Substitutions in a minibinder against a prophage integrase

The target is the prophage CP4-57-like integrase of Haemophilus parahaemolyticus.

Target sequence: MAKLAKPLSDKALKALKATGKNVTLYDGQGLQIVVTIYGKKTWRFTYHFDGKRKLLTLGNYPDISLALARELASQKRALLAQGIDPQEHAKEQRRERERNITVKELAILWHTKNHSVID

Starting binder sequence: SRKKRVKELKKLIKELFDDFLKNSAKDEKDYEKYYKKFQSIIDKLDKGEISASEFEDKLDDIQNDMYNEIKDEDIFDNMTVMFIYMKDFLFLQ

Backbone model:
């Protein structure tokens, strides 16, 4: 009988060491952590969308805590429940951020060029 | 500077590729294919041909291509090391 992976704990994560090979540990519900041969600890979320398996990298431990990683994974599962691919959603978020920065930069340049600025 | 950081990233990815190829008894085609893809997008970023957001999009696409195309777990894990360093390059500030 197959069993679900044992949930991770903060204590187990702090104790993780590089072992000379890459190791993947599972928290459940698509959340996993990879410990690389060089000791980097990276959160990933795995899922299926439109018949394909997908993998999304969330960020690194400890910058992203176990609690935050679980919250991010929960947000991705909520998108899936709405029929939204989390990876495509992330791409759109990056485009929105880039567009907002560009518009702000252009508005500042236009304002500076077309209005007197006290030195 | 970003130019210096990109140069360091290119060097690191090449060193990882050389190490993995040297220590592998496996078919080098998978290593070379994805190494070239990583170096290509680093070059485009360096030349200003793509934005940081486009670089991240392309990187995520490469990760999913590897996840679905590479059958050998050892090769996939080694390519994952390269991917993680590429992804870390994007986490500025």
């Amino acid at each position: 009988m197959a069993k679900l992976a044992k949930p991770l704990s903060d204590k187990a994560l702090k104790a993780l060491k590089a072992t000379g090979k890459n190791v993947t540990l599972y928290d459940g519900q698509g959340l996993q952590i990879v410990v690389t041969i060089y000791g980097k600890k990276t959160w990933r979320f795995t899922y299926h969308f439109d018949g394909k398996r997908k993998l999304l990298t969330l960020g690194n431990y400890p910058d992203i805590s176990l609690a935050l990683a679980r919250e991010l994974a929960s947000q991705k599962r909520a998108l899936l429940a709405q029929g939204i691919d989390p990876q495509e959603h992330a791409k759109e978020q990056r485009r929105e951020r880039e567009r907002n920065i560009t518009v702000k930069e252009l508005a500042i340049l236009w304002h500076t060029k077309n209005h007197s600025v006290i030195d | 500077s970003r130019k210096k950081r990109v140069k360091e990233l290119k060097k690191l990815i090449k060193e990882l590729f050389d190490d993995f190829l040297k220590n592998s008894a496996k078919d080098e085609k998978d290593y070379e294919k994805y190494y070239k893809k990583f170096q290509s997008i680093i070059d485009k970023l360096d030349k200003g041909e793509i934005s940081a957001s486009e670089f991240e999009d392309k990187l995520d696409d490469i990760q999913n291509d590897m996840y679905n195309e590479i059958k050998d777990e050892d090769i996939f894990d080694n390519m994952t090391v390269m991917f993680i360093y590429m992804k870390d390059f994007l986490f500025l500030q």

All structures and binding changes described here are computed predictions, not measurements.

1. Asp57Trp/Asp60Asn is predicted to impair binding. In the starting binder, both aspartates sit on helix 3 and form salt bridges with target Arg94, and Asp57 also pairs with Arg95. Tryptophan lies against target Ala90, Lys91 and Arg94, while asparagine only grazes Gln87. Added bulk apparently cannot make up for lost negative charge opposite this basic helix. The starting sequence remains the working design.

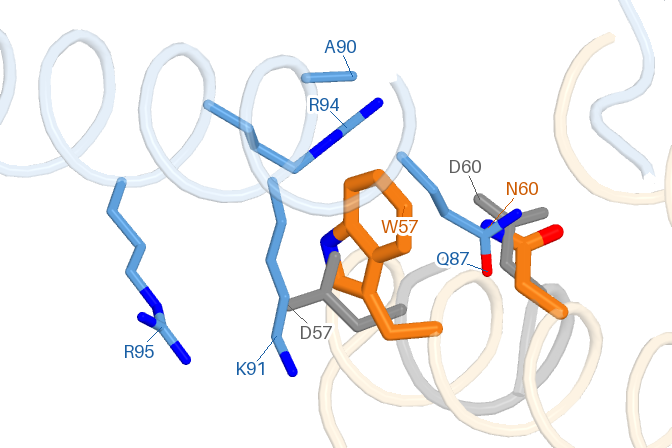
Asp57Trp/Asp60Asn beside target Gln87, Lys91, Arg94 and Arg95, with old side chains gray, new ones orange and target residues blue. Each close-up shows one of several predicted models, with close polar atoms joined by dashes; the text goes by what most predictions agree on, which may be fewer bonds.

2. Asp61Tyr/Gln63Val is predicted to impair binding severely. On binder helix 3, Asp61 normally pairs with target Lys91, while Gln63 rests on target Leu55 and hydrogen-bonds to Thr57. Neither replacement can reproduce the original polar interaction. The variant cannot be placed reliably on the target, however, so its contacts are unknown.

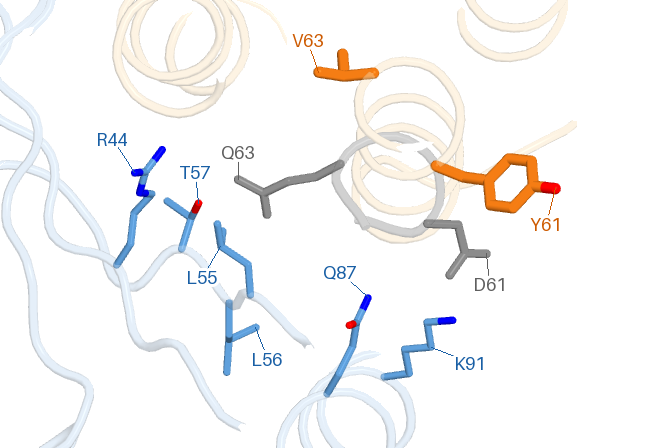
Gln63Val/Asp61Tyr laid onto the earlier design's pose, near target Arg44, Leu55, Thr57 and Lys91.

3. Phe83Tyr/Tyr85Glu, on binder helix 4, is predicted to improve binding. Tyr83 keeps an aromatic ring against target Thr57. Glu85 gives up the tyrosine's packing against target Tyr38 and Lys40 and forms a salt bridge with that lysine. The new charge pair is a plausible source of the gain, although neither substitution is tested alone. Both enter the working design.

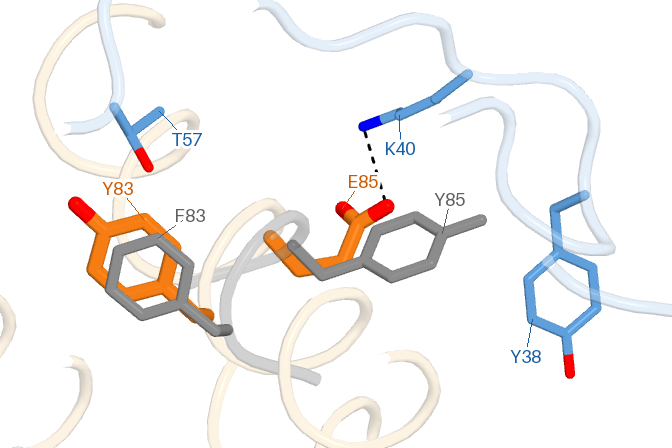
Tyr85Glu/Phe83Tyr with target Tyr38, Lys40 and Thr57.

4. A large loss of binding is predicted for Phe76Tyr/Ile84Ala, also on helix 4. The ring at binder position 76 shifts from target Leu55 to Arg44. Ala84 still touches target Thr42 but offers much less nonpolar surface than isoleucine, and binder Val81 loses contact with target Tyr38. Poorer packing against the target's strands may explain the result.

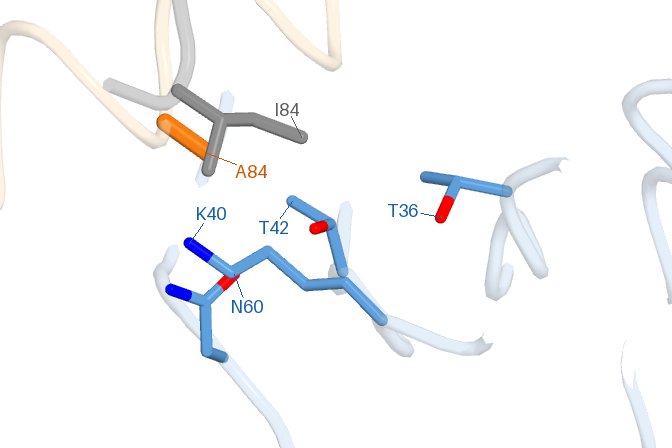
Ile84Ala among target Thr36, Lys40, Thr42 and Asn60.

5. Ser53Thr/Glu56Gln/Val81Ala is predicted to impair binding. On binder helix 3, Thr53 stays beside target Arg94 and hydrogen-bonds to Glu98, but neutral Gln56 cannot keep the glutamate's salt bridge to Arg94. On helix 4, Ala81 no longer reaches target Thr36 and Tyr38 as valine does. Either the lost charge or the lost packing could be responsible.

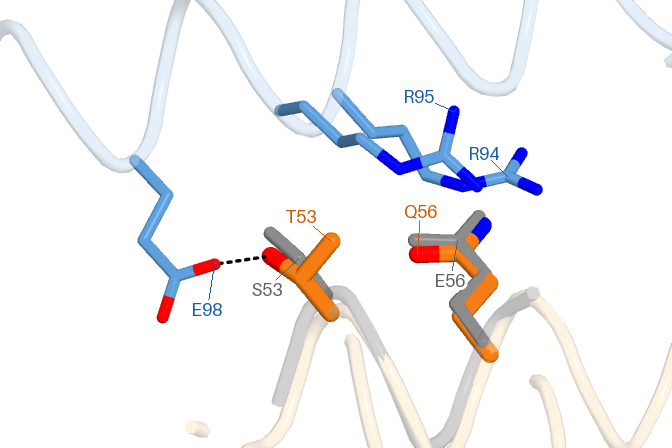
Ser53Thr/Glu56Gln facing target Arg94, Arg95 and Glu98.

6. With Asp61Arg/Asn68Glu/Glu85Tyr, predicted binding weakens. Binder Arg61 puts a positive charge where aspartate pairs with target Lys91, and finds no stable partner. Glu68 loses the asparagine's hydrogen bond to the backbone of target Arg53. The restored Tyr85 hydrogen-bonds to target Thr36 and lies against Tyr38 and Lys40, but sacrifices the salt bridge. Losing acids opposite these lysines probably contributes.

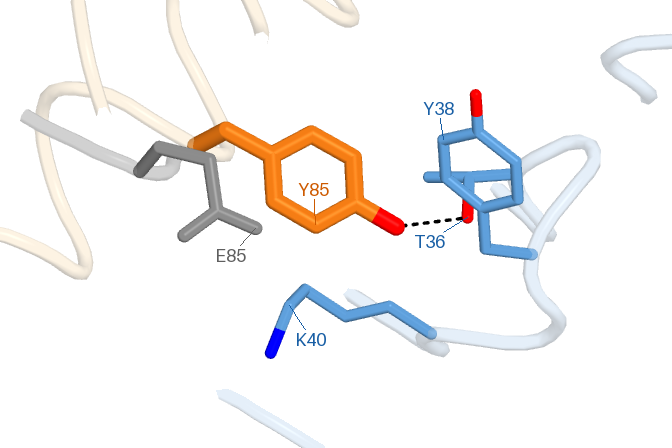
Glu85Tyr against target Thr36, Tyr38 and Lys40.

7. Glu73Lys/Asp77Ser leaves predicted binding essentially unchanged. Position 73 of binder helix 4 makes no lasting contact with either charge. Ser77 touches target Asn22, as the aspartate does, and adds hydrogen bonding through both backbone and side chain. These bonds to a loop bring no evident gain, and the pair is not adopted.

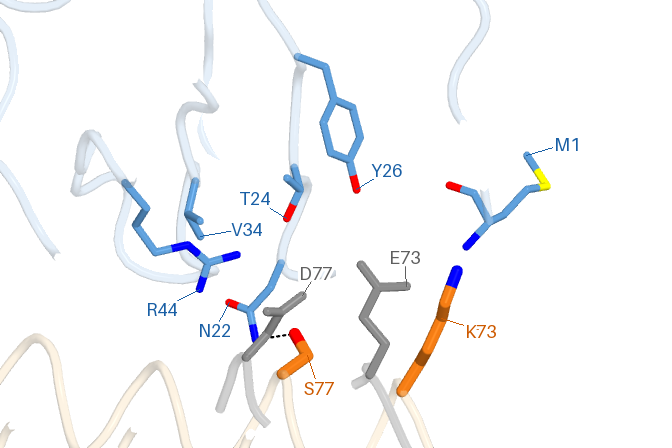
Asp77Ser/Glu73Lys with target Asn22, Thr24, Tyr26 and Arg44.

8. Tyr67Gln/Glu85Gln is predicted to impair binding greatly. Tyr67, on binder helix 3, spreads across target Thr46, Arg53, Lys54 and Leu55. Glutamine keeps the backbone hydrogen bond to Arg53 but no longer covers Thr46 or Lys54. Binder Gln85 loses the salt bridge to target Lys40 and merely brushes Tyr38. The broad ring and the charge may both matter, though their shares cannot be separated.

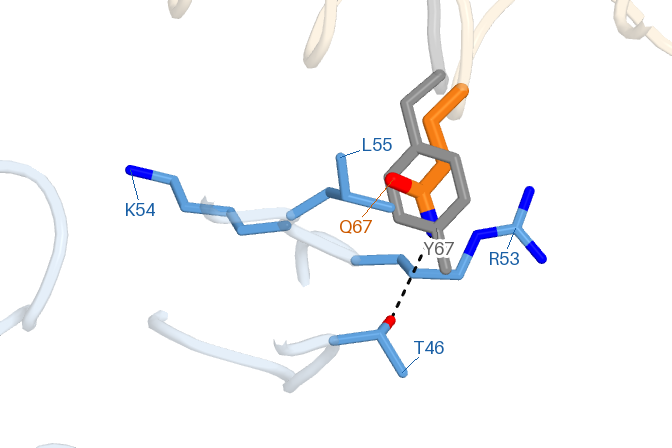
Tyr67Gln over target Thr46, Arg53, Lys54 and Leu55.

9. Gln63Asp/Glu73Lys/Asp77Ser is predicted to improve binding. Binder Asp63 trades the glutamine's contacts with target Leu55 and Thr57 for a salt bridge to Arg44, on a neighboring strand, while binder Asn64 settles against Leu55. Lys73 remains without a partner, and Ser77 again hydrogen-bonds to target Asn22. Because those two substitutions make no difference in variant 7, the gain points to Asp63 and its pairing with the arginine. All three join the working design.

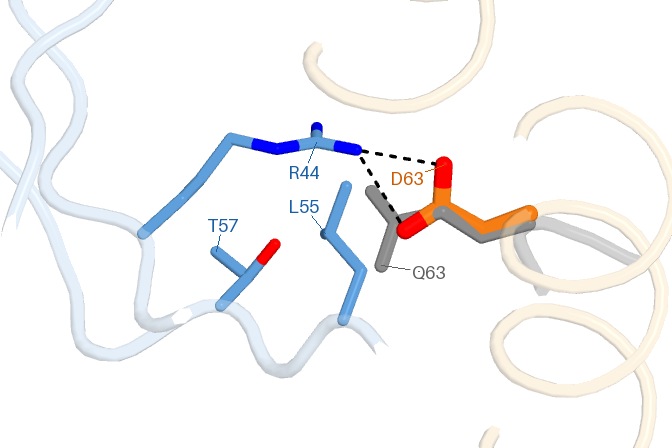
Gln63Asp with target Arg44, Leu55 and Thr57.

10. Weaker binding is predicted for Leu12Pro/Ser53Phe/Thr80Ala. Binder Phe53 gives up the serine's hydrogen bond to the backbone of target Arg94 and lies along Arg94, Arg97, Glu98 and Ile101. Binder position 80 is marginal to the interface as threonine or alanine. Position 12 has no stable target contact either way, but proline lacks a backbone amide hydrogen and may disrupt binder helix 1.

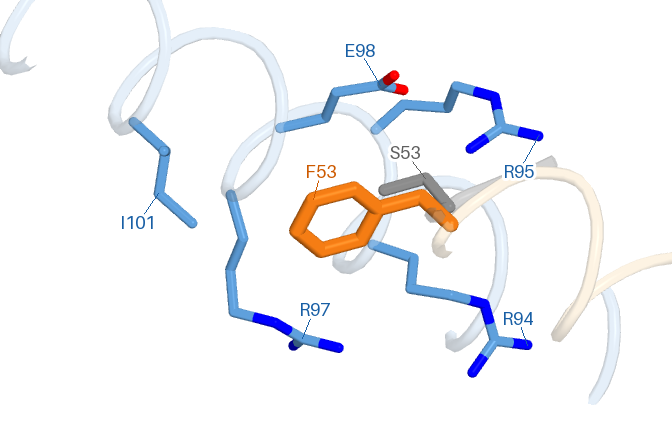
Ser53Phe alongside target Arg94, Arg97, Glu98 and Ile101.

11. Leu16Phe/Ser53Asp/Glu56Trp is predicted to impair binding sharply. Phe16, on binder helix 1, preserves the leucine's contact with target Tyr38. Asp53 gains a salt bridge to target Arg97 but sits close to the like-charged Glu98. Trp56 loses both packing and charge pairing with target Arg94, and binder Asp57 lets go of Arg95. The new salt bridge seems a poor exchange for this disruption.

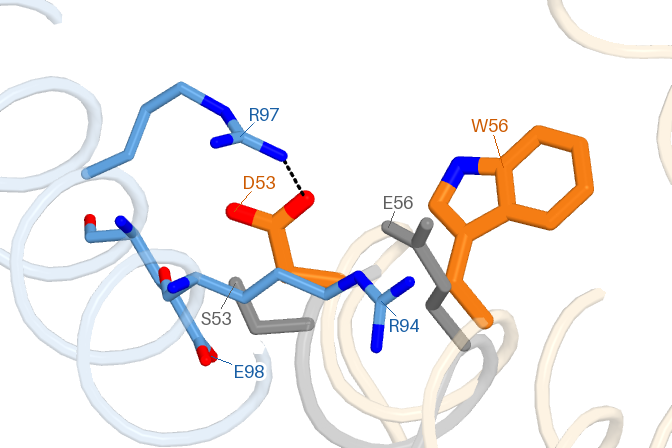
Ser53Asp/Glu56Trp near target Arg94, Arg97 and Glu98.

12. Ser53Phe/Asn68Asp/Val81Ala lowers the predicted affinity. Binder Phe53 again lies along the target helix. Asp68 loses the hydrogen bond to the backbone of target Arg53, plausibly because a carboxylate, like that of Glu68 earlier, cannot donate one as an amide can. Binder Ala81 keeps contact with target Thr36 but not Tyr38, and Ser77 releases target Asn22.

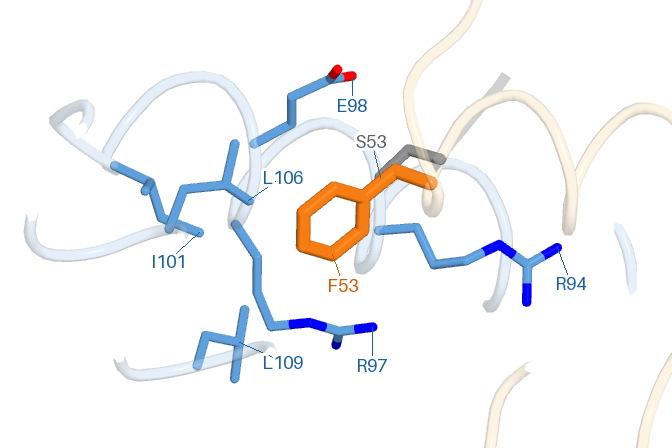
Ser53Phe with target Arg94, Arg97, Glu98 and Ile101.

13. Asp63Gln/Phe76Asn/Thr80Ser is predicted to impair binding. Binder Gln63 returns to target Leu55 and Thr57, abandoning the salt bridge to Arg44. Ser80 hydrogen-bonds to that arginine, while Asn76 loses the phenylalanine's light contact with it and with Leu55. The result fits a preference for aspartate at position 63, although removing the ring may also cost something.

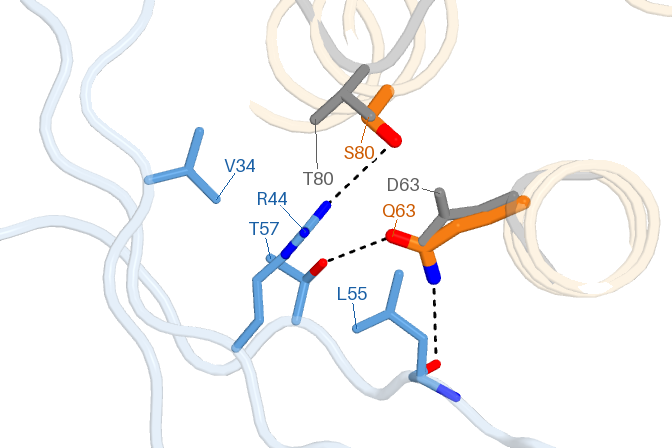
Asp63Gln/Thr80Ser with target Val34, Arg44, Leu55 and Thr57.

14. For Leu12Pro/Val81Ala, the prediction is weaker binding. Binder Pro12 only skims target Tyr38. Ala81 withdraws from target Thr36 and Tyr38, and binder Ser77 loses its hydrogen bonding to Asn22. Every variant containing Ala81 fares worse, which suggests that valine's branched side chain fills a useful space, but here the proline could equally be at fault.

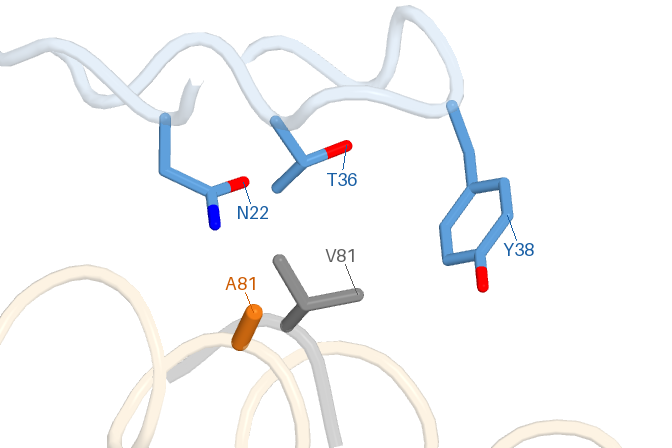
Val81Ala near target Asn22, Thr36 and Tyr38.

15. Ser53Phe/Ile70Val has no appreciable effect on predicted binding. Binder position 70, in a loop, has no steady partner before or after. Phe53 once more replaces the serine's hydrogen bond with wider packing from target Arg94 to Ile101, apparently an even trade. The losses in variants 10 and 12 therefore probably come from their other substitutions. The working design keeps Ser53 and Ile70.

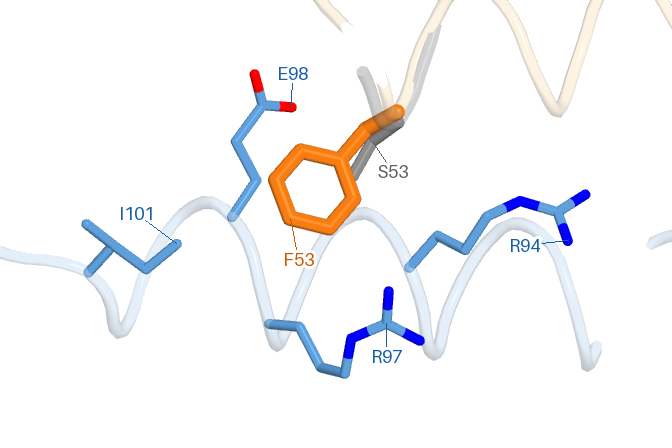
Ser53Phe against target Arg94, Arg97, Glu98 and Ile101.

16. Leu12Pro/Ser53Phe is predicted to impair binding. Binder Phe53 makes the same contacts as in variant 15, where it is tolerated, so suspicion falls on Pro12. Neither leucine nor proline holds the target here, and direct contacts explain little, although binder Ser77 loses its side-chain hydrogen bond to target Asn22. Distortion of binder helix 1 would fit all the Pro12 variants.

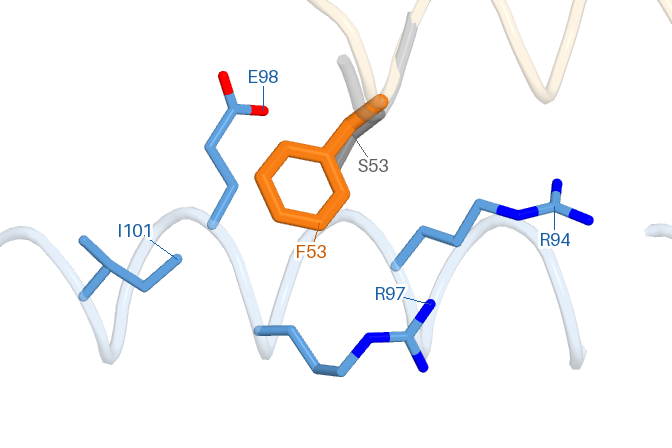
Ser53Phe beside target Arg94, Arg97, Glu98 and Ile101.

The best design overall is variant 9, which carries Gln63Asp/Glu73Lys/Asp77Ser/Phe83Tyr/Tyr85Glu relative to the start. It is predicted to bind better than the starting binder, with a confidently modelled interface.

Final binder sequence: SRKKRVKELKKLIKELFDDFLKNSAKDEKDYEKYYKKFQSIIDKLDKGEISASEFEDKLDDIDNDMYNEIKDKDIFSNMTVMYIEMKDFLFLQ

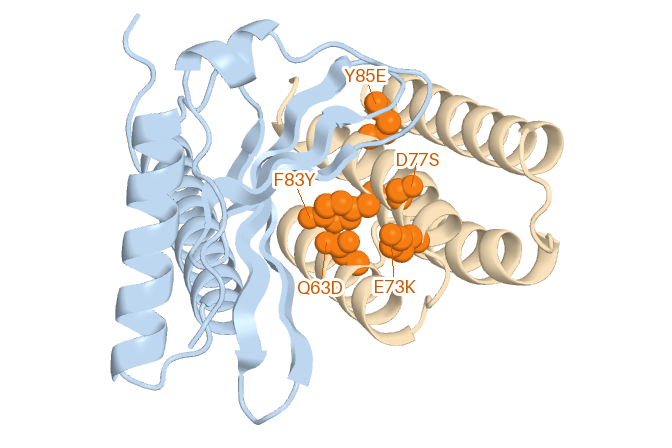
The final complex, with the target pale blue, the binder pale orange and side chains that differ from the start as orange spheres.

The predictions favor a binder that meets this basic surface with well-placed acids. Binder Glu56, Asp57, Asp60 and Asp61 engage the target helix bearing Lys91, Arg94 and Arg95. On the target's strands, Arg44 pairs with binder Asp63, the best-supported single gain, and Lys40 with binder Glu85 and Asp88.

Between these charges, the favored binder supplies close packing and neutral hydrogen bonding, although the evidence comes from combined substitutions. It keeps aromatic Tyr67 over target Arg53 to Leu55, and the amides Asn64 and Asn68 bonded to that strand's backbone. It also keeps branched, nonpolar Val81 against target Thr36 and Tyr38, Ile84 against Thr42, and the Tyr83 ring on Thr57. Binder positions 70, 73 and 77 appear tolerant of the changes tried, and position 53 accepts serine or phenylalanine.

The predictions argue against neutralizing or reversing the interface acids, shrinking binder residues 67, 81 or 84, placing an acid at 68, or putting proline into helix 1.